Biochemist: The target is PapB, a pilus operon regulatory protein from Escherichia, and the design is a 90-residue minibinder.

Target sequence: MMEDNRLYLSKKQSDNLKAGTVPEVQFWLLIEITPIHSERMILALKDFLVMGYSRREVCEQYNISSGYFSGALGRFQKVHLTVNQLIPYYLRSSRFMQIPQIPWEVSAKKTGS

Starting binder: SSNLTPEERELIKEIGRDIIRLAREKGLKSKESADKVLGAFAEGMKIGEVPPEPSGEIYRKILEKYPEVRKFSPDDLNEVFMEVLKEEFQ

A model of the two together, with the target as the first chain:
């Protein structure tokens, strides 16, 4: 089981997000946990990842150094990959919340319910 | 950011001009090259890592000459650096 988690980690090394490939709702959720604080940078990332403008276009439009933009994109991609690797753990938790939580946990307790 | 004092803003401008000068000494004379080097400096400060060469040598020299640059946020650095870039390449 732990070897499977390490496999997911090793496969992420080359996962680069392409222009226009991130749904807007997903973008905002990921931004909340990404260490990016500049409103200008956040909007540039949105135009690139959600709207599909090129890196050159967003750096010119928002007056951001190309190296600084690439760094911010890298920080976003690291968060994205980490969240993606967490999905199986949340799916297992979500399944328990959707299954009637009563039969095996309550009935197995002291009362035999 | 608007919270920089005039003295702090002028120091950052001096640093930005020095970065551009060092880039020019390495033959990196275009606005595009200066943009990349200034951005690499701000990102290196953000993540605490020396950027790839040739920006790495410039990064080390600037940190040695201006150790006080560490007190500024990288967002503030990049904002003022873009002002310098425009001034130097008008």
């Amino acid at each position: 089981m732990m070897e499977d988690n390490r496999l997911y980690l090793s496969k992420k090394q080359s996962d680069n997000l392409k222009a226009g490939t991130v749904p807007e709702v997903q973008f905002w959720l990921l931004i909340e946990i990404t260490p990016i604080h500049s409103e200008r940078m956040i909007l540039a990332l949105k135009d690139f990842l959600v709207m599909g403008y090129s890196r050159r276009e967003v750096c010119e439009q928002y007056n951001i150094s190309s190296g600084y933009f690439s760094g911010a994109l890298g920080r976003f991609q690291k968060v994205h990959l980490t969240v993606n690797q967490l999905i199986p753990y949340y799916l297992r938790s979500s399944r328990f919340m959707q299954i009637p939580q009563i039969p095996w946990e309550v009935s197995a307790k002291k009362t035999g319910s | 950011s608007s919270n920089l004092t005039p003295e702090e803003r002028e120091l950052i401008k001096e640093i930005g001009r020095d970065i551009i000068r060092l880039a020019r000494e390495k033959g990196l004379k275009s606005k595009e090259s200066a943009d990349k080097v200034l951005g690499a400096f701000a990102e290196g400060m953000k993540i605490g890592e020396v950027p790839p060469e040739p920006s790495g040598e410039i990064y080390r020299k600037i940190l040695e000459k201006y150790p006080e640059v560490r007190k500024f946020s990288p967002d503030d650095l990049n904002e003022v650096f873009m002002e310098v870039l425009k001034e130097e390449f008008q």

How does the binder sit?

Structural biologist: Two of its helices meet PapB. On helix 2, D35 touches target S65 and S66, A42 and E43 lie against target Y68, and E43 and K46 reach target R75. On helix 5, P74, D75 and N78 also contact target Y68, while M82 covers target N63, I64 and S65. All structures and binding outcomes here are computed predictions, not measurements.

Biochemist: What does the binder mutation E43L do?

Structural biologist: E43 rests against target Y68 and G71 and forms a salt bridge with target R75. Predicted affinity falls sharply, leaving no reliable pose. Leucine probably leaves that arginine without a countercharge.

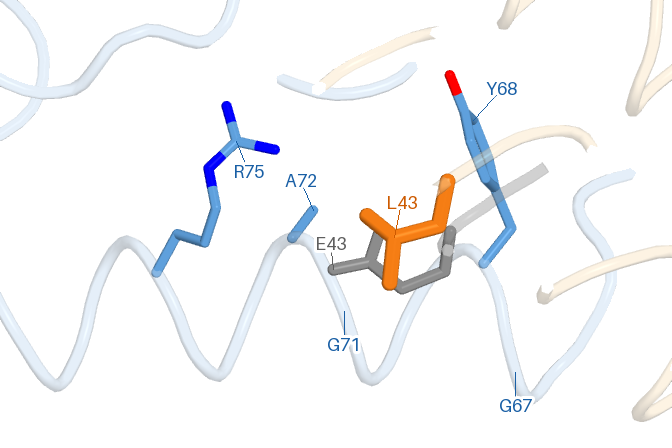
E43L near target Y68, G71 and R75, with the old side chain gray, the new one orange and target residues blue. These views use one predicted model apiece and draw its polar contacts as dashes; the description keeps to bonds found in a majority of the models.

Biochemist: And D35A with A40M?

Structural biologist: D35 touches target S65 and hydrogen-bonds to the target's S66 backbone; A40, also on helix 2, grazes target G67. This variant scores far below the start and cannot be placed confidently. Either the missing hydrogen bond or methionine's bulk could be responsible.

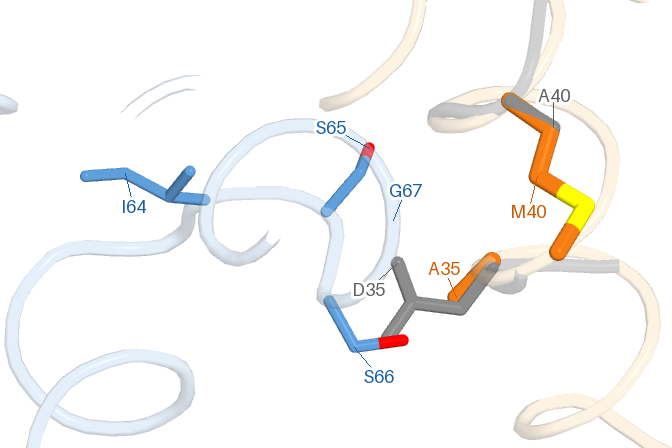
D35A and A40M laid onto the earlier pose, beside target S65, S66 and G67.

Biochemist: What about E43R?

Structural biologist: This again replaces the glutamate paired with target R75. The variant is predicted to bind much worse, and its placement is uncertain. Repulsion between the arginines is plausible, and both replacements suggest that R75 needs an acidic partner.

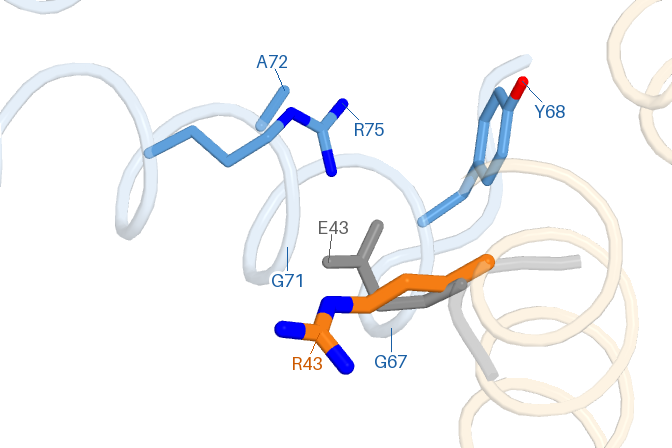
E43R beside target Y68, G71 and R75.

Biochemist: How do D75L and E79T fare on helix 5?

Structural biologist: Binder D75 hydrogen-bonds to target Y68, and E79 just reaches target R40. The pair is predicted to be severely damaging, with no dependable pose. Leucine cannot make that bond, and removing acids near an arginine may add to the cost.

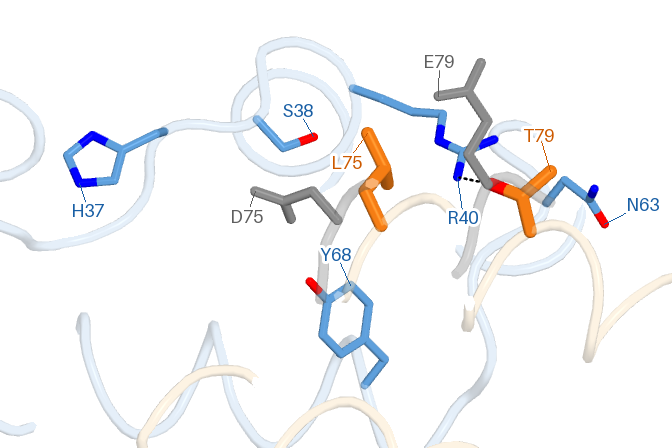
D75L and E79T near target R40 and Y68.

Biochemist: What happens with G39V and N78K?

Structural biologist: G39, on helix 2, skims target S65, G67 and Y68; N78 hydrogen-bonds to that serine and leans on the tyrosine. This is a far poorer predicted binder, with unresolved contacts. Valine may crowd a close approach, or lysine may fit badly where a short amide sat.

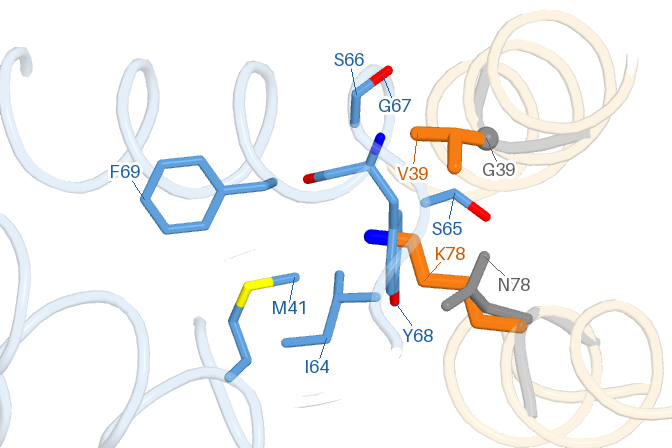
G39V and N78K laid onto the earlier pose, near target S65, G67 and Y68.

Biochemist: And N78W with M82L?

Structural biologist: N78 bonds to target S65, while M82 lies along target N63 to S65. Predicted affinity falls steeply, and no convincing pose emerges. Both variants lacking N78 fare badly, hinting that its hydrogen bonding matters, but neither isolates it.

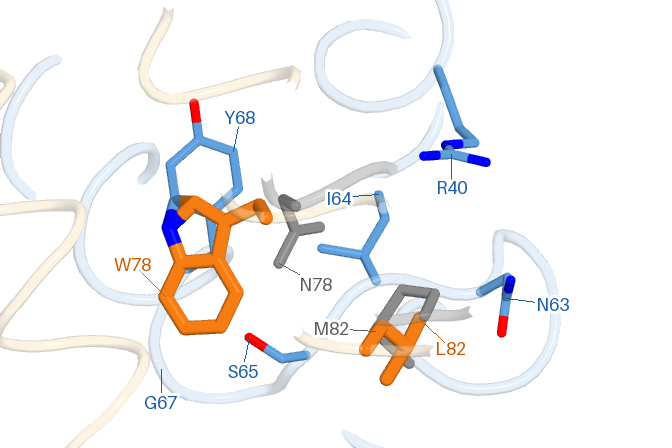
N78W and M82L beside target N63, I64, S65 and Y68.

Biochemist: What about K46D with E79L?

Structural biologist: K46 lies against target R75, positive beside positive, and E79 brushes target R40. Predicted affinity rises greatly, so this variant replaces the start as the incumbent. D46 nestles against target H37 and S38 and hydrogen-bonds to their backbone, while L79 meets target N63.

Elsewhere, binder I47 reaches target P35, and binder E49 forms a salt bridge with target R75. Binder D35 switches its bond from the target's S66 backbone to that of G67, and binder P74 leaves target Y68. Relieving repulsion and gripping the loop probably help, though the mutations' contributions cannot be separated.

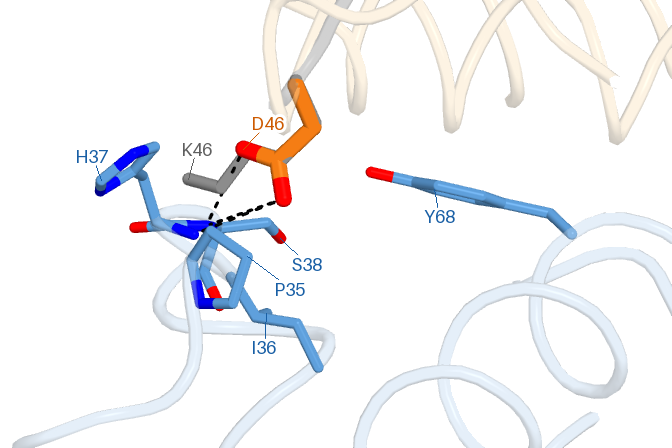
K46D near target H37 and S38, with the old binder laid onto the new pose.

Biochemist: With those carried forward, what does E43L do?

Structural biologist: E43 still touches target Y68 and G71 and pairs with target R75. Here the variant is predicted to bind far better and becomes the incumbent. L43 fits against target Y68, G71 and A72. Binder E49 now supplies a countercharge for the arginine, which likely frees position 43 to cover this largely nonpolar patch. The same mutation can thus have opposite effects in different backgrounds.

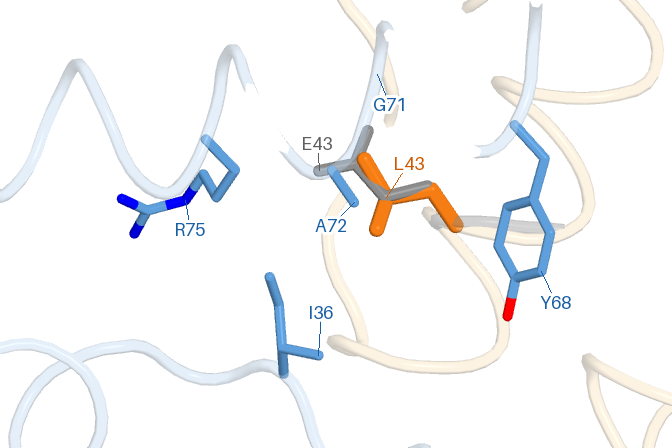
E43L near target Y68, G71, A72 and R75, with the old binder laid onto the new pose.

Biochemist: How about L28I and D75E?

Structural biologist: Loop residue L28 has no lasting target contact. Binder D75 hydrogen-bonds to target S38 and Y68 and forms a salt bridge with target R40. The variant scores about level with the incumbent, which stays. I28 remains uninvolved; E75 keeps the serine bond and touches the arginine, but loses the tyrosine bond and salt bridge. Those appear dispensable here.

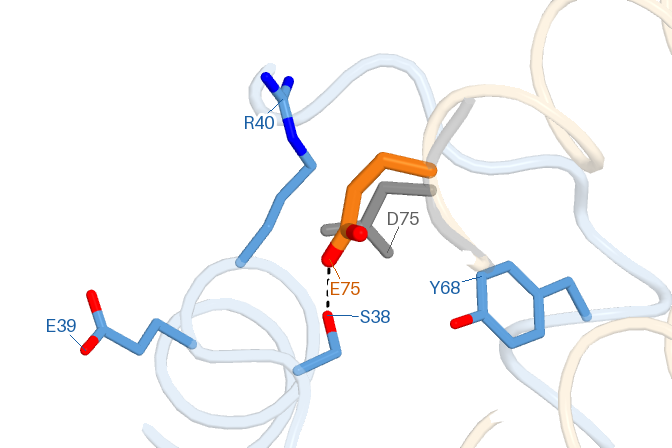
D75E beside target S38, R40 and Y68.

Biochemist: And K36G?

Structural biologist: K36, on helix 2, only grazes target G67. The mutation is predicted to be tolerated, without gain. Glycine keeps that faint contact, suggesting the lysine adds little, although binder D75 loses its salt bridge to target R40.

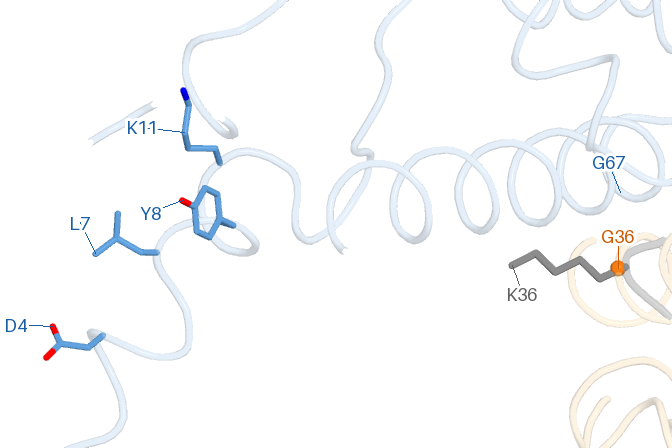
K36G near target L7, Y8 and G67.

Biochemist: What do V37A and L79I do?

Structural biologist: V37, on helix 2, has no persistent target partner, and L79 rests on target N63. Predicted affinity is essentially unchanged. A37 stays out of contact, I79 skims target R40 and N63, and binder D75's salt bridge drops out. Snug packing at position 79 seems unnecessary.

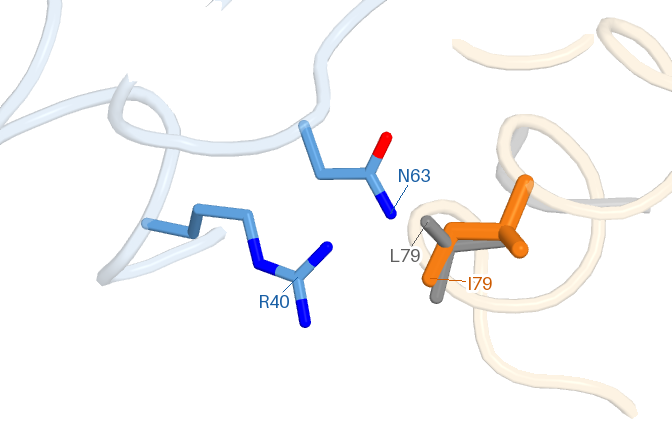
L79I beside target R40 and N63.

Biochemist: What about P52A?

Structural biologist: P52 sits in a binder loop without consistently touching PapB. The variant scores alongside the incumbent. Alanine gains no contact, and proline's rigidity is apparently not needed.

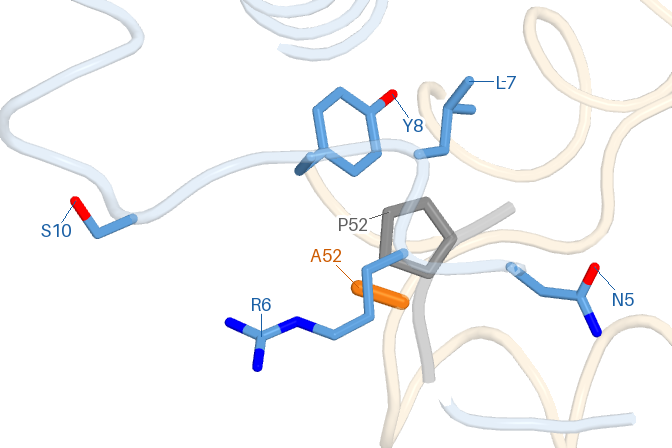
P52A with target R6, L7 and Y8.

Biochemist: And K36E?

Structural biologist: This reverses the charge of the lysine brushing target G67. Predicted binding holds steady. Glutamate makes the same light contact, and binder P52 now meets target Y8 without evident benefit. Charge seems unimportant at position 36.

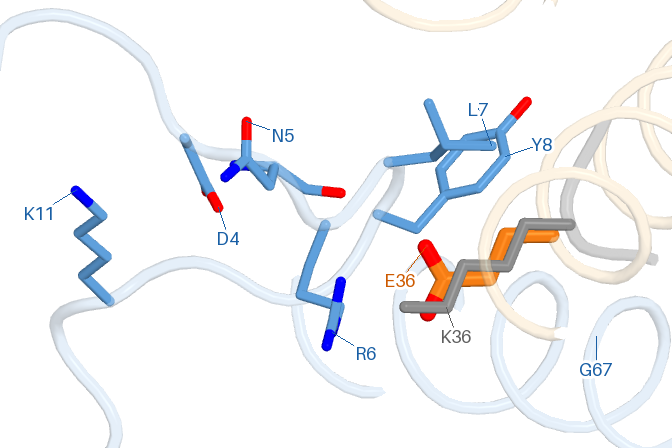
K36E near target Y8, K11 and G67.

Biochemist: How do A42D and D46V fare?

Structural biologist: A42 lies against target Y68, while D46 contacts target I36, H37 and S38, bonding to the backbone of the latter two. The variant scores far below the incumbent and has no trustworthy pose. Aspartate may bury a charge against the aromatic ring, and valine's side chain cannot hydrogen-bond to the loop. Either could suffice.

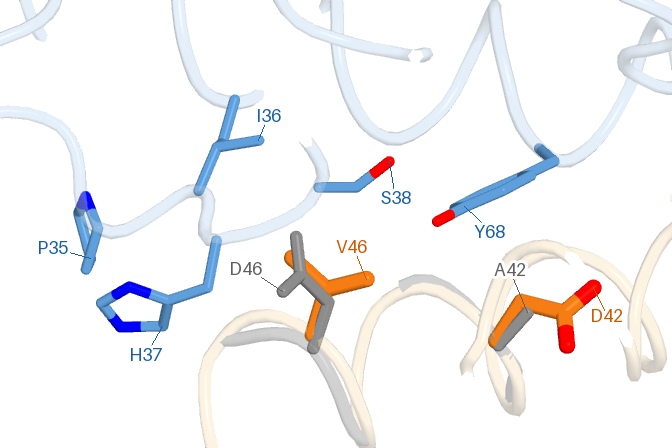
A42D and D46V near target I36, H37, S38 and Y68.

Biochemist: What does S30R do?

Structural biologist: S30, in a binder loop, has no regular contact with PapB. Predicted affinity hardly moves, and arginine finds no stable partner either. Binder M82 picks up target N63 while binder D75 loses its salt bridge.

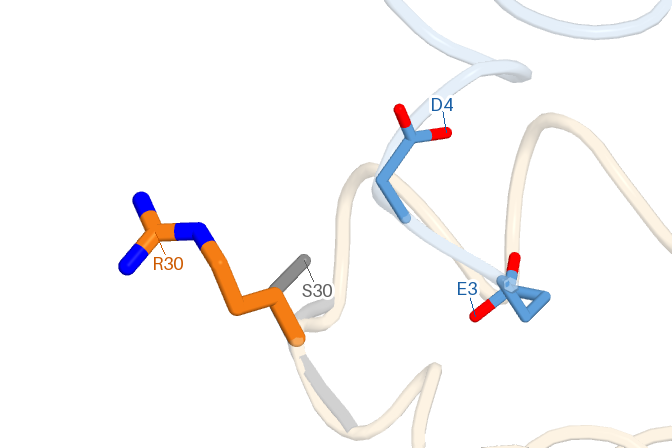
S30R with target E3 and D4.

Biochemist: And K36N with L79A?

Structural biologist: K36 skims target G67, and L79 leans on target N63. The pair is predicted to be tolerated, with no advantage. Both new residues touch those partners only lightly, and binder M82 gains contact with target N63, perhaps compensating for the smaller alanine.

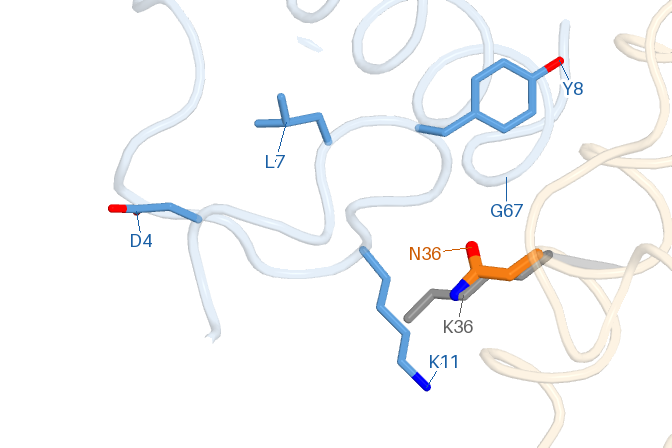
K36N near target L7, Y8 and G67.

Biochemist: How about S33Y?

Structural biologist: S33, on helix 2, makes no sustained target contact. The variant is predicted to bind about equally well, probably because even the large tyrosine fails to engage PapB.

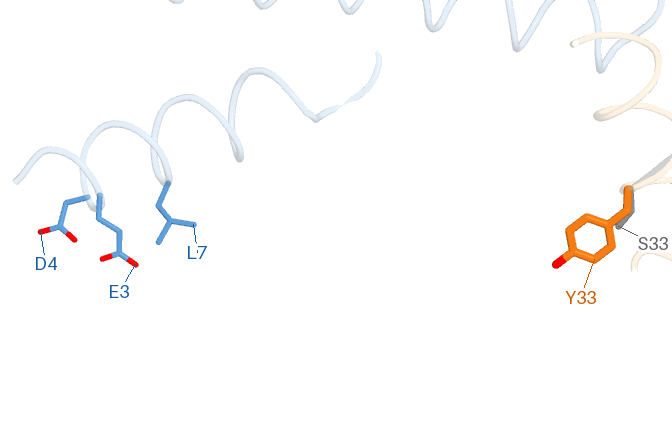
S33Y with target E3, D4 and L7.

Biochemist: What happens with K36R and P52I?

Structural biologist: K36 grazes target G67, and P52 lacks a steady partner. This variant scores much like the incumbent. Arginine only brushes the same glycine, isoleucine adds no contact, and binder D75's salt bridge is lost. Both mutated positions appear peripheral.

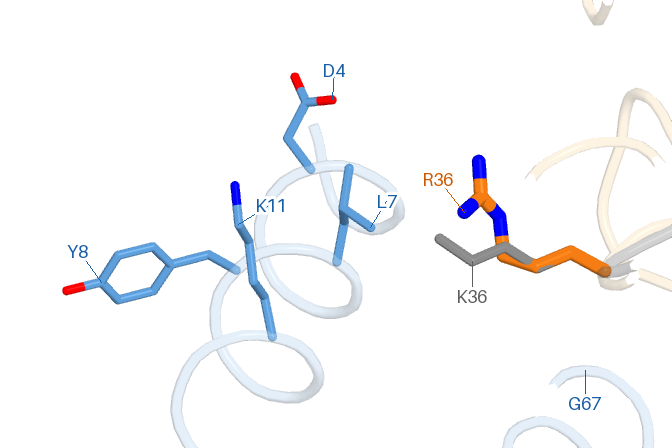
K36R near target D4, Y8 and G67.

Biochemist: Which design is best overall?

Structural biologist: The incumbent carrying E43L, K46D and E79L. It has a confidently modelled interface and is a far better predicted binder than the start.

Its sequence: SSNLTPEERELIKEIGRDIIRLAREKGLKSKESADKVLGAFALGMDIGEVPPEPSGEIYRKILEKYPEVRKFSPDDLNLVFMEVLKEEFQ

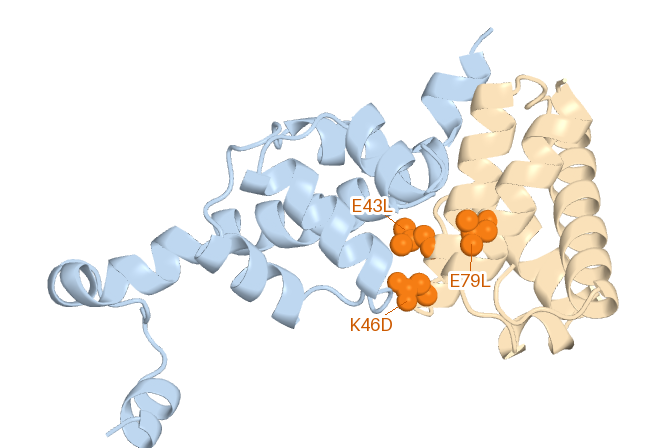
The whole final complex, with the target pale blue, the binder pale orange and side chains that differ from the start as orange spheres.

Biochemist: So what does PapB want from a binder?

Structural biologist: Along helix 2, the predictions favor nonpolar side chains flanked by hydrogen-bonding aspartates. Small A42 and larger L43 cover target Y68, and I47 meets target P35, I36 and R75. D35 bonds to target S65 and G67, and D46 to the backbone of target H37 and S38. Target R75 appears to need an acid, and leucine at binder position 43 is favored only in the background where binder E49 fills that role.

On helix 5, they favor keeping an acid at 75 near target S38 and R40, asparagine at 78 bonding to target N63 and S65, and methionine at 82 against target I64, though this evidence comes from paired mutations. Binder position 79 accepts leucine, isoleucine or alanine, and the changes tried at 28, 30, 33, 36, 37 and 52 make little difference.

The predictions argue against positive charge beside target R75. More tentatively, they disfavor bulk at binder positions 39 and 40, charge at 42, and losing the hydrogen-bonding side chains at 35, 46, 75 and 78.